An exposed phenylalanine on a β-strand is the landmark of this site, with a second phenylalanine nearby and arginines and acidic residues around them. The target is a polyketide cyclase/dehydrase/lipid transport protein from Actinomycetes, and the binder is an antibody Fv.

Target sequence: MRRHLEVCGPRDAADVWDRYVRPARWAEWSPQIRSVDYAEPELRERTGGVVHGPFGVRARFFVARVSPPQSWLWDVFVAGAAVELSHRVEPVAEGTRTTLTIRGPGPLVLPYVPLARLALRRLVSD

Starting Fv: VH: QVQLVQSGAEVKKPGASVKVSCKASGYTPDILYIHWVRQAPGQGLEWMGYIIIELGLAKYNEKFRGKATMTSDTSASTAYMELSSLRSDDTAVYYCARGGPKTYAFAYWGQGTTVTVSS VL: DIVMTQSPSTLSASVGDRVTITCKASQDIDKFLAWYQQKPGKAPKLLISDASRLQSGVPSRFSGSGSGTEFTLTISSLQPDDFATYFCQQYDDGPLTFGQGTKLEIK

Here is the predicted structure of the unmutated complex.
Amino acid sequence: MRRHLEVCGPRDAADVWDRYVRPARWAEWSPQIRSVDYAEPELRERTGGVVHGPFGVRARFFVARVSPPQSWLWDVFVAGAAVELSHRVEPVAEGTRTTLTIRGPGPLVLPYVPLARLALRRLVSD
Amino acid sequence: QVQLVQSGAEVKKPGASVKVSCKASGYTPDILYIHWVRQAPGQGLEWMGYIIIELGLAKYNEKFRGKATMTSDTSASTAYMELSSLRSDDTAVYYCARGGPKTYAFAYWGQGTTVTVSS
Amino acid sequence: DIVMTQSPSTLSASVGDRVTITCKASQDIDKFLAWYQQKPGKAPKLLISDASRLQSGVPSRFSGSGSGTEFTLTISSLQPDDFATYFCQQYDDGPLTFGQGTKLEIK
């Protein structure tokens, strides 16, 4: 199953990109993330980590591609399946347009869509 | 130097299974993940998925879910792919591959393993 | 799934010719496209990544261009070693997909 999200907001695209590539700071804007175990200060290709969510939920992830300052791709492993998340960042006249393509099993993707949309709105907000 | 060395050719009857191996050697500071790509005779290339050797975690192309099972042996730096319930249209060369130092594109390829399914 | 369509399917050319192969994506894939060369009985060889970045050890007569949905591979002066099958491949979104291939034959 594939879902495509697009959210625009006033935050400068360079600042949005900075928020994406600093996993230790993901909890500041992403409501489903309490903390992140990641060994480096910035995202790097072919690295991995663990996202900690509410109720003790843990998800391992793998950073497949990082193309600064515009896009990155990662796989999050949940319930024995991979959910692929593809992010793009585009500067526009009044801030930033972000896109997220989510690919994976329907039971994992569909419930995540509203949480992902909320996270993207916070990501691009002042 | 990264090298990917695959197991030898296999001839199987319909309904059988086959397990192909891909041993990775050489220095790499990154998490080792191995993609599988198939090429049927006279056909193009199809991506089947990948496995992270250190974790045993696999991502499948949905087309091959249920046909292919990917496993790994971390101590041997080896990825495996098992194909089940073989049919004649599973006849192909199966490659393992991985990205290079600065690209997700497949800079390193195994030599390929030919699997022939005939009655 | 992103469909990659190559043209032409087969191309005949002479040594010294300028050759162009095209690859069209069914959606915008930005620059996330690779070109591979494959000779009979051999694994594919990566020539170009990110649409235009020439890989180490690949002759400078090979070049790539394009972004979005249309991409080209150019061989500026064809050599005898260059006849092979060429594949494009996108890596913007899963599943990763390849073009059907272009067979380059020497006239």

Numbering is sequential along each chain rather than by an antibody scheme. Binder residues are marked VH or VL, and unmarked ones belong to the target. All structures and binding outcomes here are computed, with nothing measured at the bench. Each variant is ranked against the running best, initially the starting design.

Round 1 is VH I31F in CDR-H1. The isoleucine rests against target Thr47 and Phe62, and its backbone hydrogen-bonds to that of Arg46. Binding-wise, the variant is predicted to be badly impaired. It cannot be placed reliably on the target, so there are no new contacts to read. The ring may be too bulky for a spot where the two backbones meet.

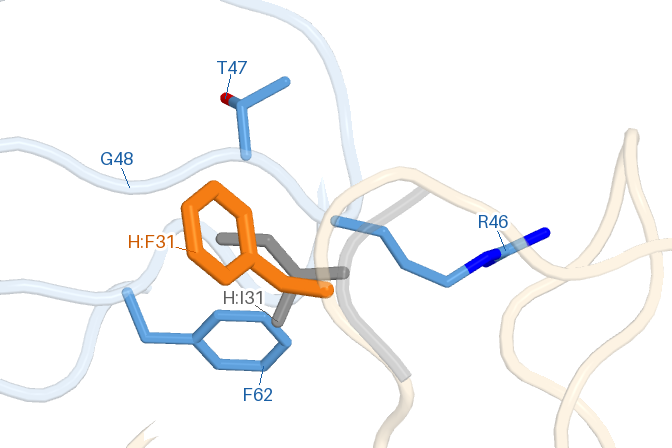
VH I31F overlaid on the earlier pose, with the old side chain gray, the new one orange, and target Arg46, Thr47, Gly48 and Phe62 blue. Each close-up shows one of several predicted models, with close polar atoms joined by dashes; the text goes by what most predictions agree on, which may be fewer bonds.

Round 2 makes the substitution VL G94H in CDR-L3, where the glycine backbone hydrogen-bonds to target Arg2, Glu84 and Arg103. The predicted outcome for binding is a steep decline, and no trustworthy complex emerges. Glycine probably allows a close approach or a backbone conformation that histidine cannot match.

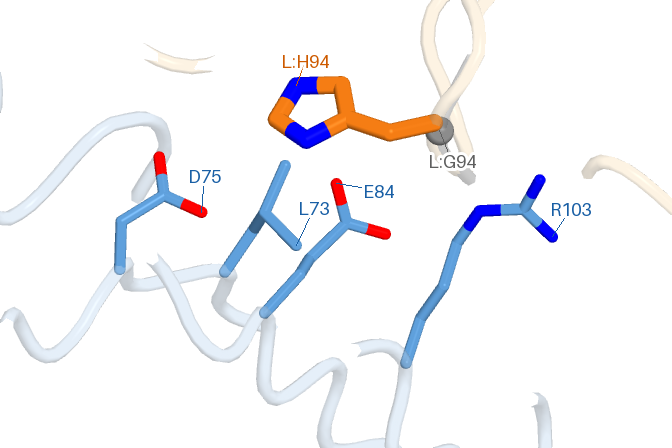
VL G94H overlaid on the earlier pose, near target Leu73, Asp75, Glu84 and Arg103.

Round 3 tries VL D92F in the same loop. The aspartate forms salt bridges with target Arg65 and Arg88, plus a backbone hydrogen bond to Arg65. This variant is a keeper, predicted to bind far better, and becomes the running best. The phenylalanine retains the backbone bond and lies against both arginines. Nearby, VL Asp30 gains a hydrogen bond to Ser67, and VL Asp93 engages Arg65 and Ser86, while VH Asp30 loses its contacts with Arg44 and Arg46. Arginine offers a flat guanidinium group and an aliphatic stalk as well as a charge, which may be why a ring suits this patch.

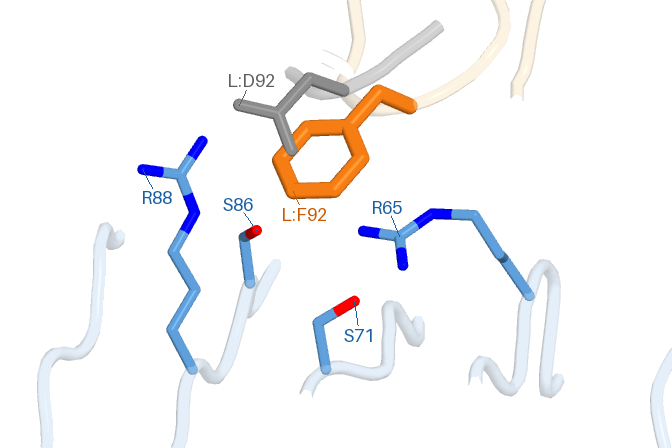
VL D92F with target Arg65, Ser71, Ser86 and Arg88.

Round 4 is VH K59Q in CDR-H2. The lysine lies against target Asp75 and Ala82 and makes salt bridges with Asp75 and Glu84. The complex bearing this substitution is expected to be much looser than with the running best, and its geometry is uncertain. Glutamine can hydrogen-bond but is neutral, so the likely cost is the positive charge facing that acidic pair.

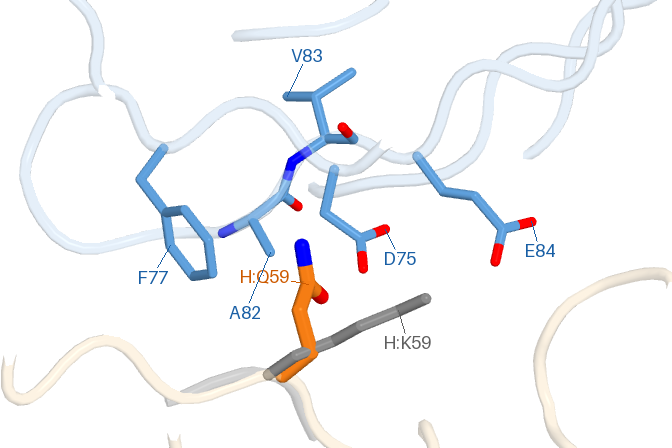
VH K59Q overlaid on the earlier pose, near target Asp75, Phe77, Ala82 and Glu84.

Round 5 tests VH Y50F, also in CDR-H2. The tyrosine hydrogen-bonds to target Asp75 and leans on Phe77. In terms of predicted binding, the variant is severely impaired, with no dependable placement. Only the hydroxyl has been removed, which suggests that the bond to Asp75 matters a great deal.

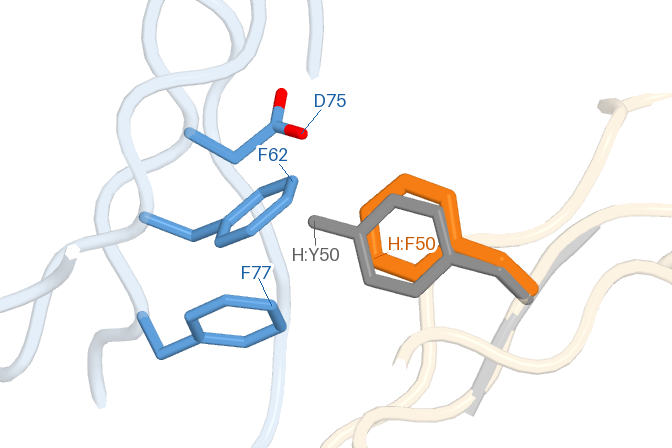
VH Y50F overlaid on the earlier pose, near target Phe62, Asp75 and Phe77.

Round 6 brings VH Y33R to CDR-H1, replacing a tyrosine that touches target Phe62. The computed result is a sharp decline in binding, and the Fv finds no convincing position. A long, positively charged side chain is plausibly a poor partner for the exposed ring, especially with target Arg46 close by.

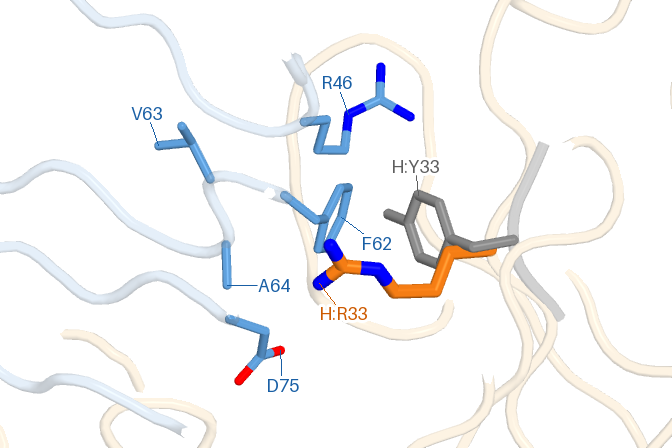
VH Y33R overlaid on the earlier pose, near target Arg46, Phe62, Ala64 and Asp75.

Round 7 is VH I52S in CDR-H2, where the isoleucine sits against target Phe77. This one is a drop, predicted to bind far worse. The modelled complex is too uncertain to inspect, but small, polar serine would presumably leave the aromatic patch poorly covered.

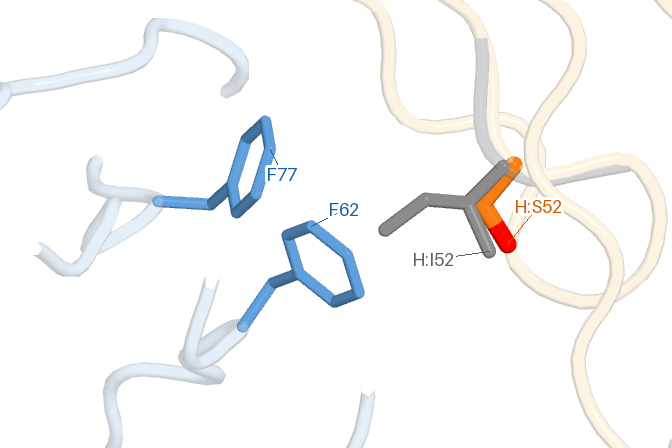
VH I52S overlaid on the earlier pose, near target Phe62 and Phe77.

Round 8 tries VH Y50D, returning to the tyrosine that contacts target Asp75 and Phe77. The modelled complex is likely far looser than with the running best. The aspartate holds no consistent contact with the target. Other contacts shift: VH Tyr33 picks up Asp75, VH Leu57 leaves Arg60, and VL Asp93 trades Arg65 and Ser86 for Arg2. Aspartate lacks the ring and may also repel Asp75. Taken with round 5, this suggests the position needs both ring and hydroxyl.

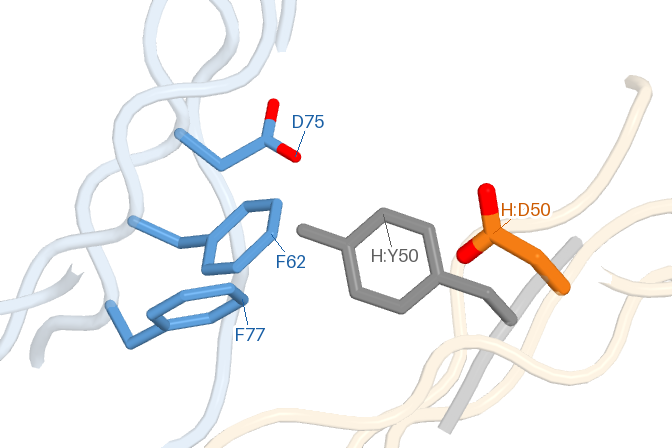
VH Y50D with target Phe62, Asp75 and Phe77.

Round 9 moves to CDR-H3 with VH P101D. The proline's backbone hydrogen-bonds to target Arg46. Binding-wise, the variant is predicted to be improved, and it becomes the running best. The aspartate shows no persistent target contact in this model, so the contacts don't explain the gain. Longer-range attraction to Arg46 or a less constrained loop could contribute.

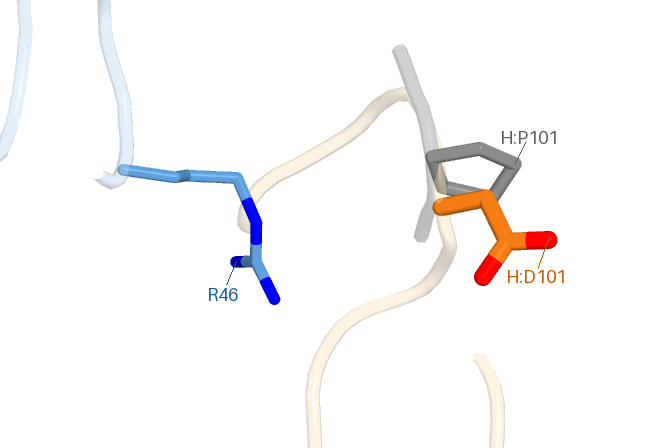
VH P101D with target Arg46.

Round 10 makes the substitution VH Y33P, again replacing the tyrosine on target Phe62. The predicted outcome is an improvement in binding, and the substitution is carried forward. Proline keeps the Phe62 contact, while VH Leu32 now meets Arg46 and VH Tyr104 reaches Phe62. A compact, nonpolar residue may let the neighbours close in, which the long, charged arginine of round 6 would not.

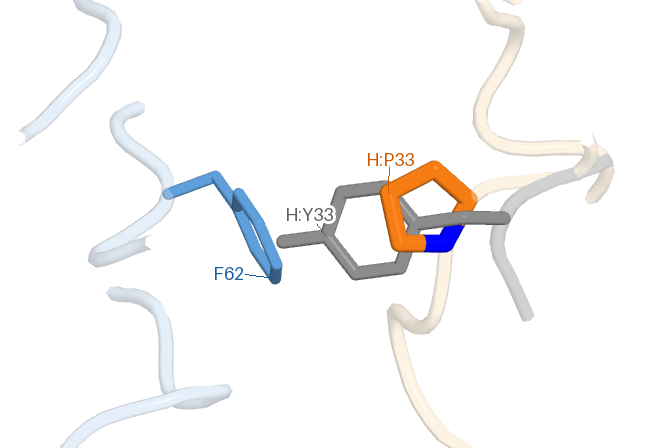
VH Y33P with target Phe62.

Round 11 is VL D93E in CDR-L3. The aspartate forms a salt bridge with target Arg65 and a hydrogen bond with Ser86. The prediction is no gain, no loss, so the aspartate stays. Glutamate keeps the bond to Ser86 and rests against it, but gives up Arg65. Contacts gained elsewhere, including VL Asp28 with Arg88 and VL Pro95 with Arg103, may offset that loss.

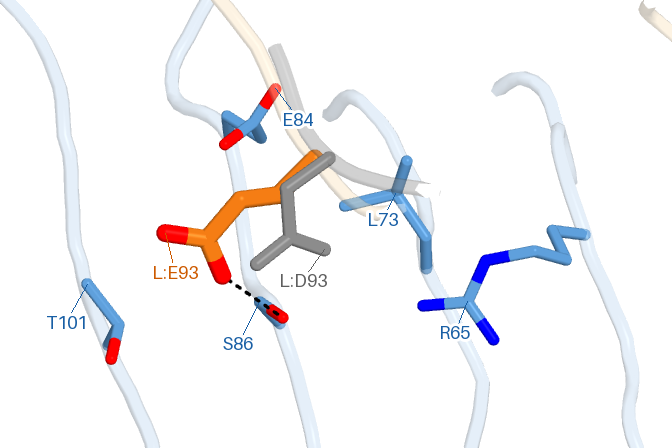
VL D93E with target Arg65, Leu73, Glu84 and Ser86.

Round 12 tests VL D30L in CDR-L1, where the aspartate hydrogen-bonds to target Ser67. The complex is expected to be about as tight as with the running best, and the substitution is not kept. Leucine lies against Gln70 instead, apparently exchanging one modest contact for another.

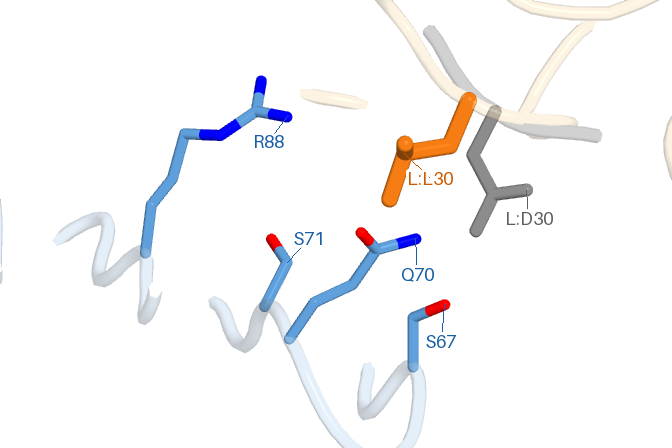
VL D30L with target Ser67, Gln70, Ser71 and Arg88.

Round 13 is VH T103S in CDR-H3, at a threonine that only grazes target Arg46. Predicted binding is essentially unchanged, and the running best stands. Serine makes the same glancing contact, so the threonine's methyl group probably contributes little.

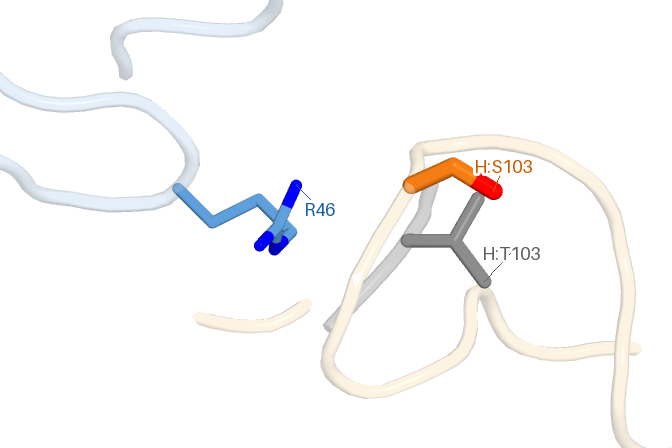
VH T103S with target Arg46.

Round 14 introduces VL P95Q in CDR-L3, where the proline just brushes target Arg103. The computed outcome is no real change in binding, so the proline remains. Glutamine hydrogen-bonds to Glu84 and lies along Arg103, but VL Asp30 loses Ser67 and VL Asp93 loses Arg65 and Ser86. The local gain seems to be cancelled by the neighbours' losses.

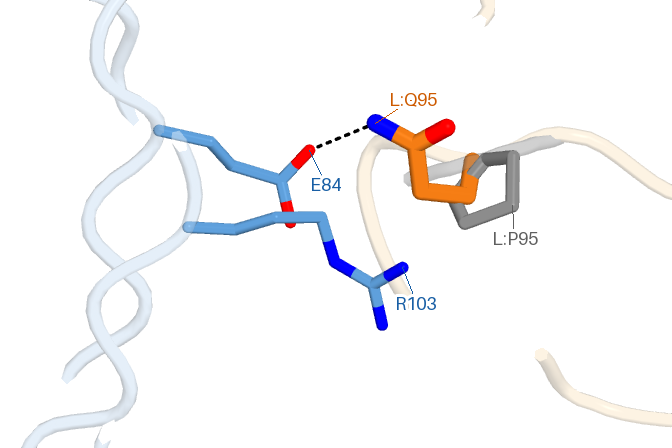
VL P95Q with target Glu84 and Arg103.

The top-ranked design combines VH Y33P+P101D with VL D92F and is predicted to bind far better than the start. Its interface is modelled with confidence, and in that model VH Asp101 does show a backbone hydrogen bond to target Arg46.

Final Fv: VH: QVQLVQSGAEVKKPGASVKVSCKASGYTPDILPIHWVRQAPGQGLEWMGYIIIELGLAKYNEKFRGKATMTSDTSASTAYMELSSLRSDDTAVYYCARGGDKTYAFAYWGQGTTVTVSS VL: DIVMTQSPSTLSASVGDRVTITCKASQDIDKFLAWYQQKPGKAPKLLISDASRLQSGVPSRFSGSGSGTEFTLTISSLQPDDFATYFCQQYFDGPLTFGQGTKLEIK

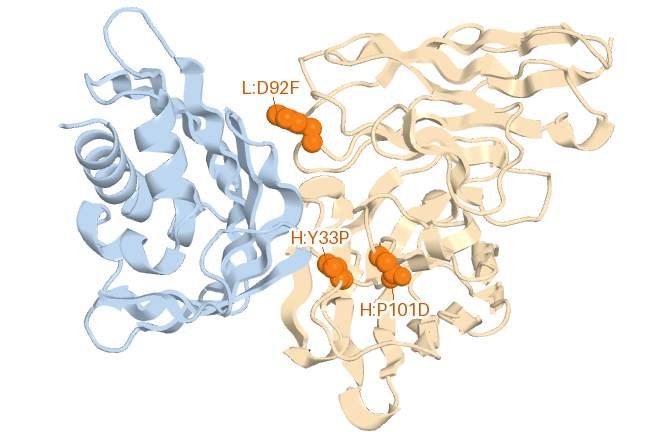
The whole final complex, with the target pale blue, the Fv pale orange and the side chains that differ from the start as orange spheres.

Against this target, the predictions favor close-fitting nonpolar cover over Phe62 and Phe77: isoleucine at VH 31 and VH 52, and compact proline at VH 33. The acidic patch beside them is best served by tyrosine at VH 50, with its hydroxyl on Asp75, and lysine at VH 59, bridging Asp75 and Glu84. In CDR-L3 they favor an aromatic ring at VL 92 against Arg65, even at the price of salt bridges, and glycine at VL 94 with its backbone bonded to Glu84 and Arg103. Aspartate is preferred to proline at VH 101, near Arg46, though the reason is unclear.

VL 30, VL 93, VL 95 and VH 103 each tolerate the one alternative tried, without predicted benefit. The changes to avoid, on these predictions, are added bulk at VH 31 or VL 94, arginine at VH 33, a small polar residue at VH 52, and loss of either the tyrosine at VH 50 or the positive charge at VH 59.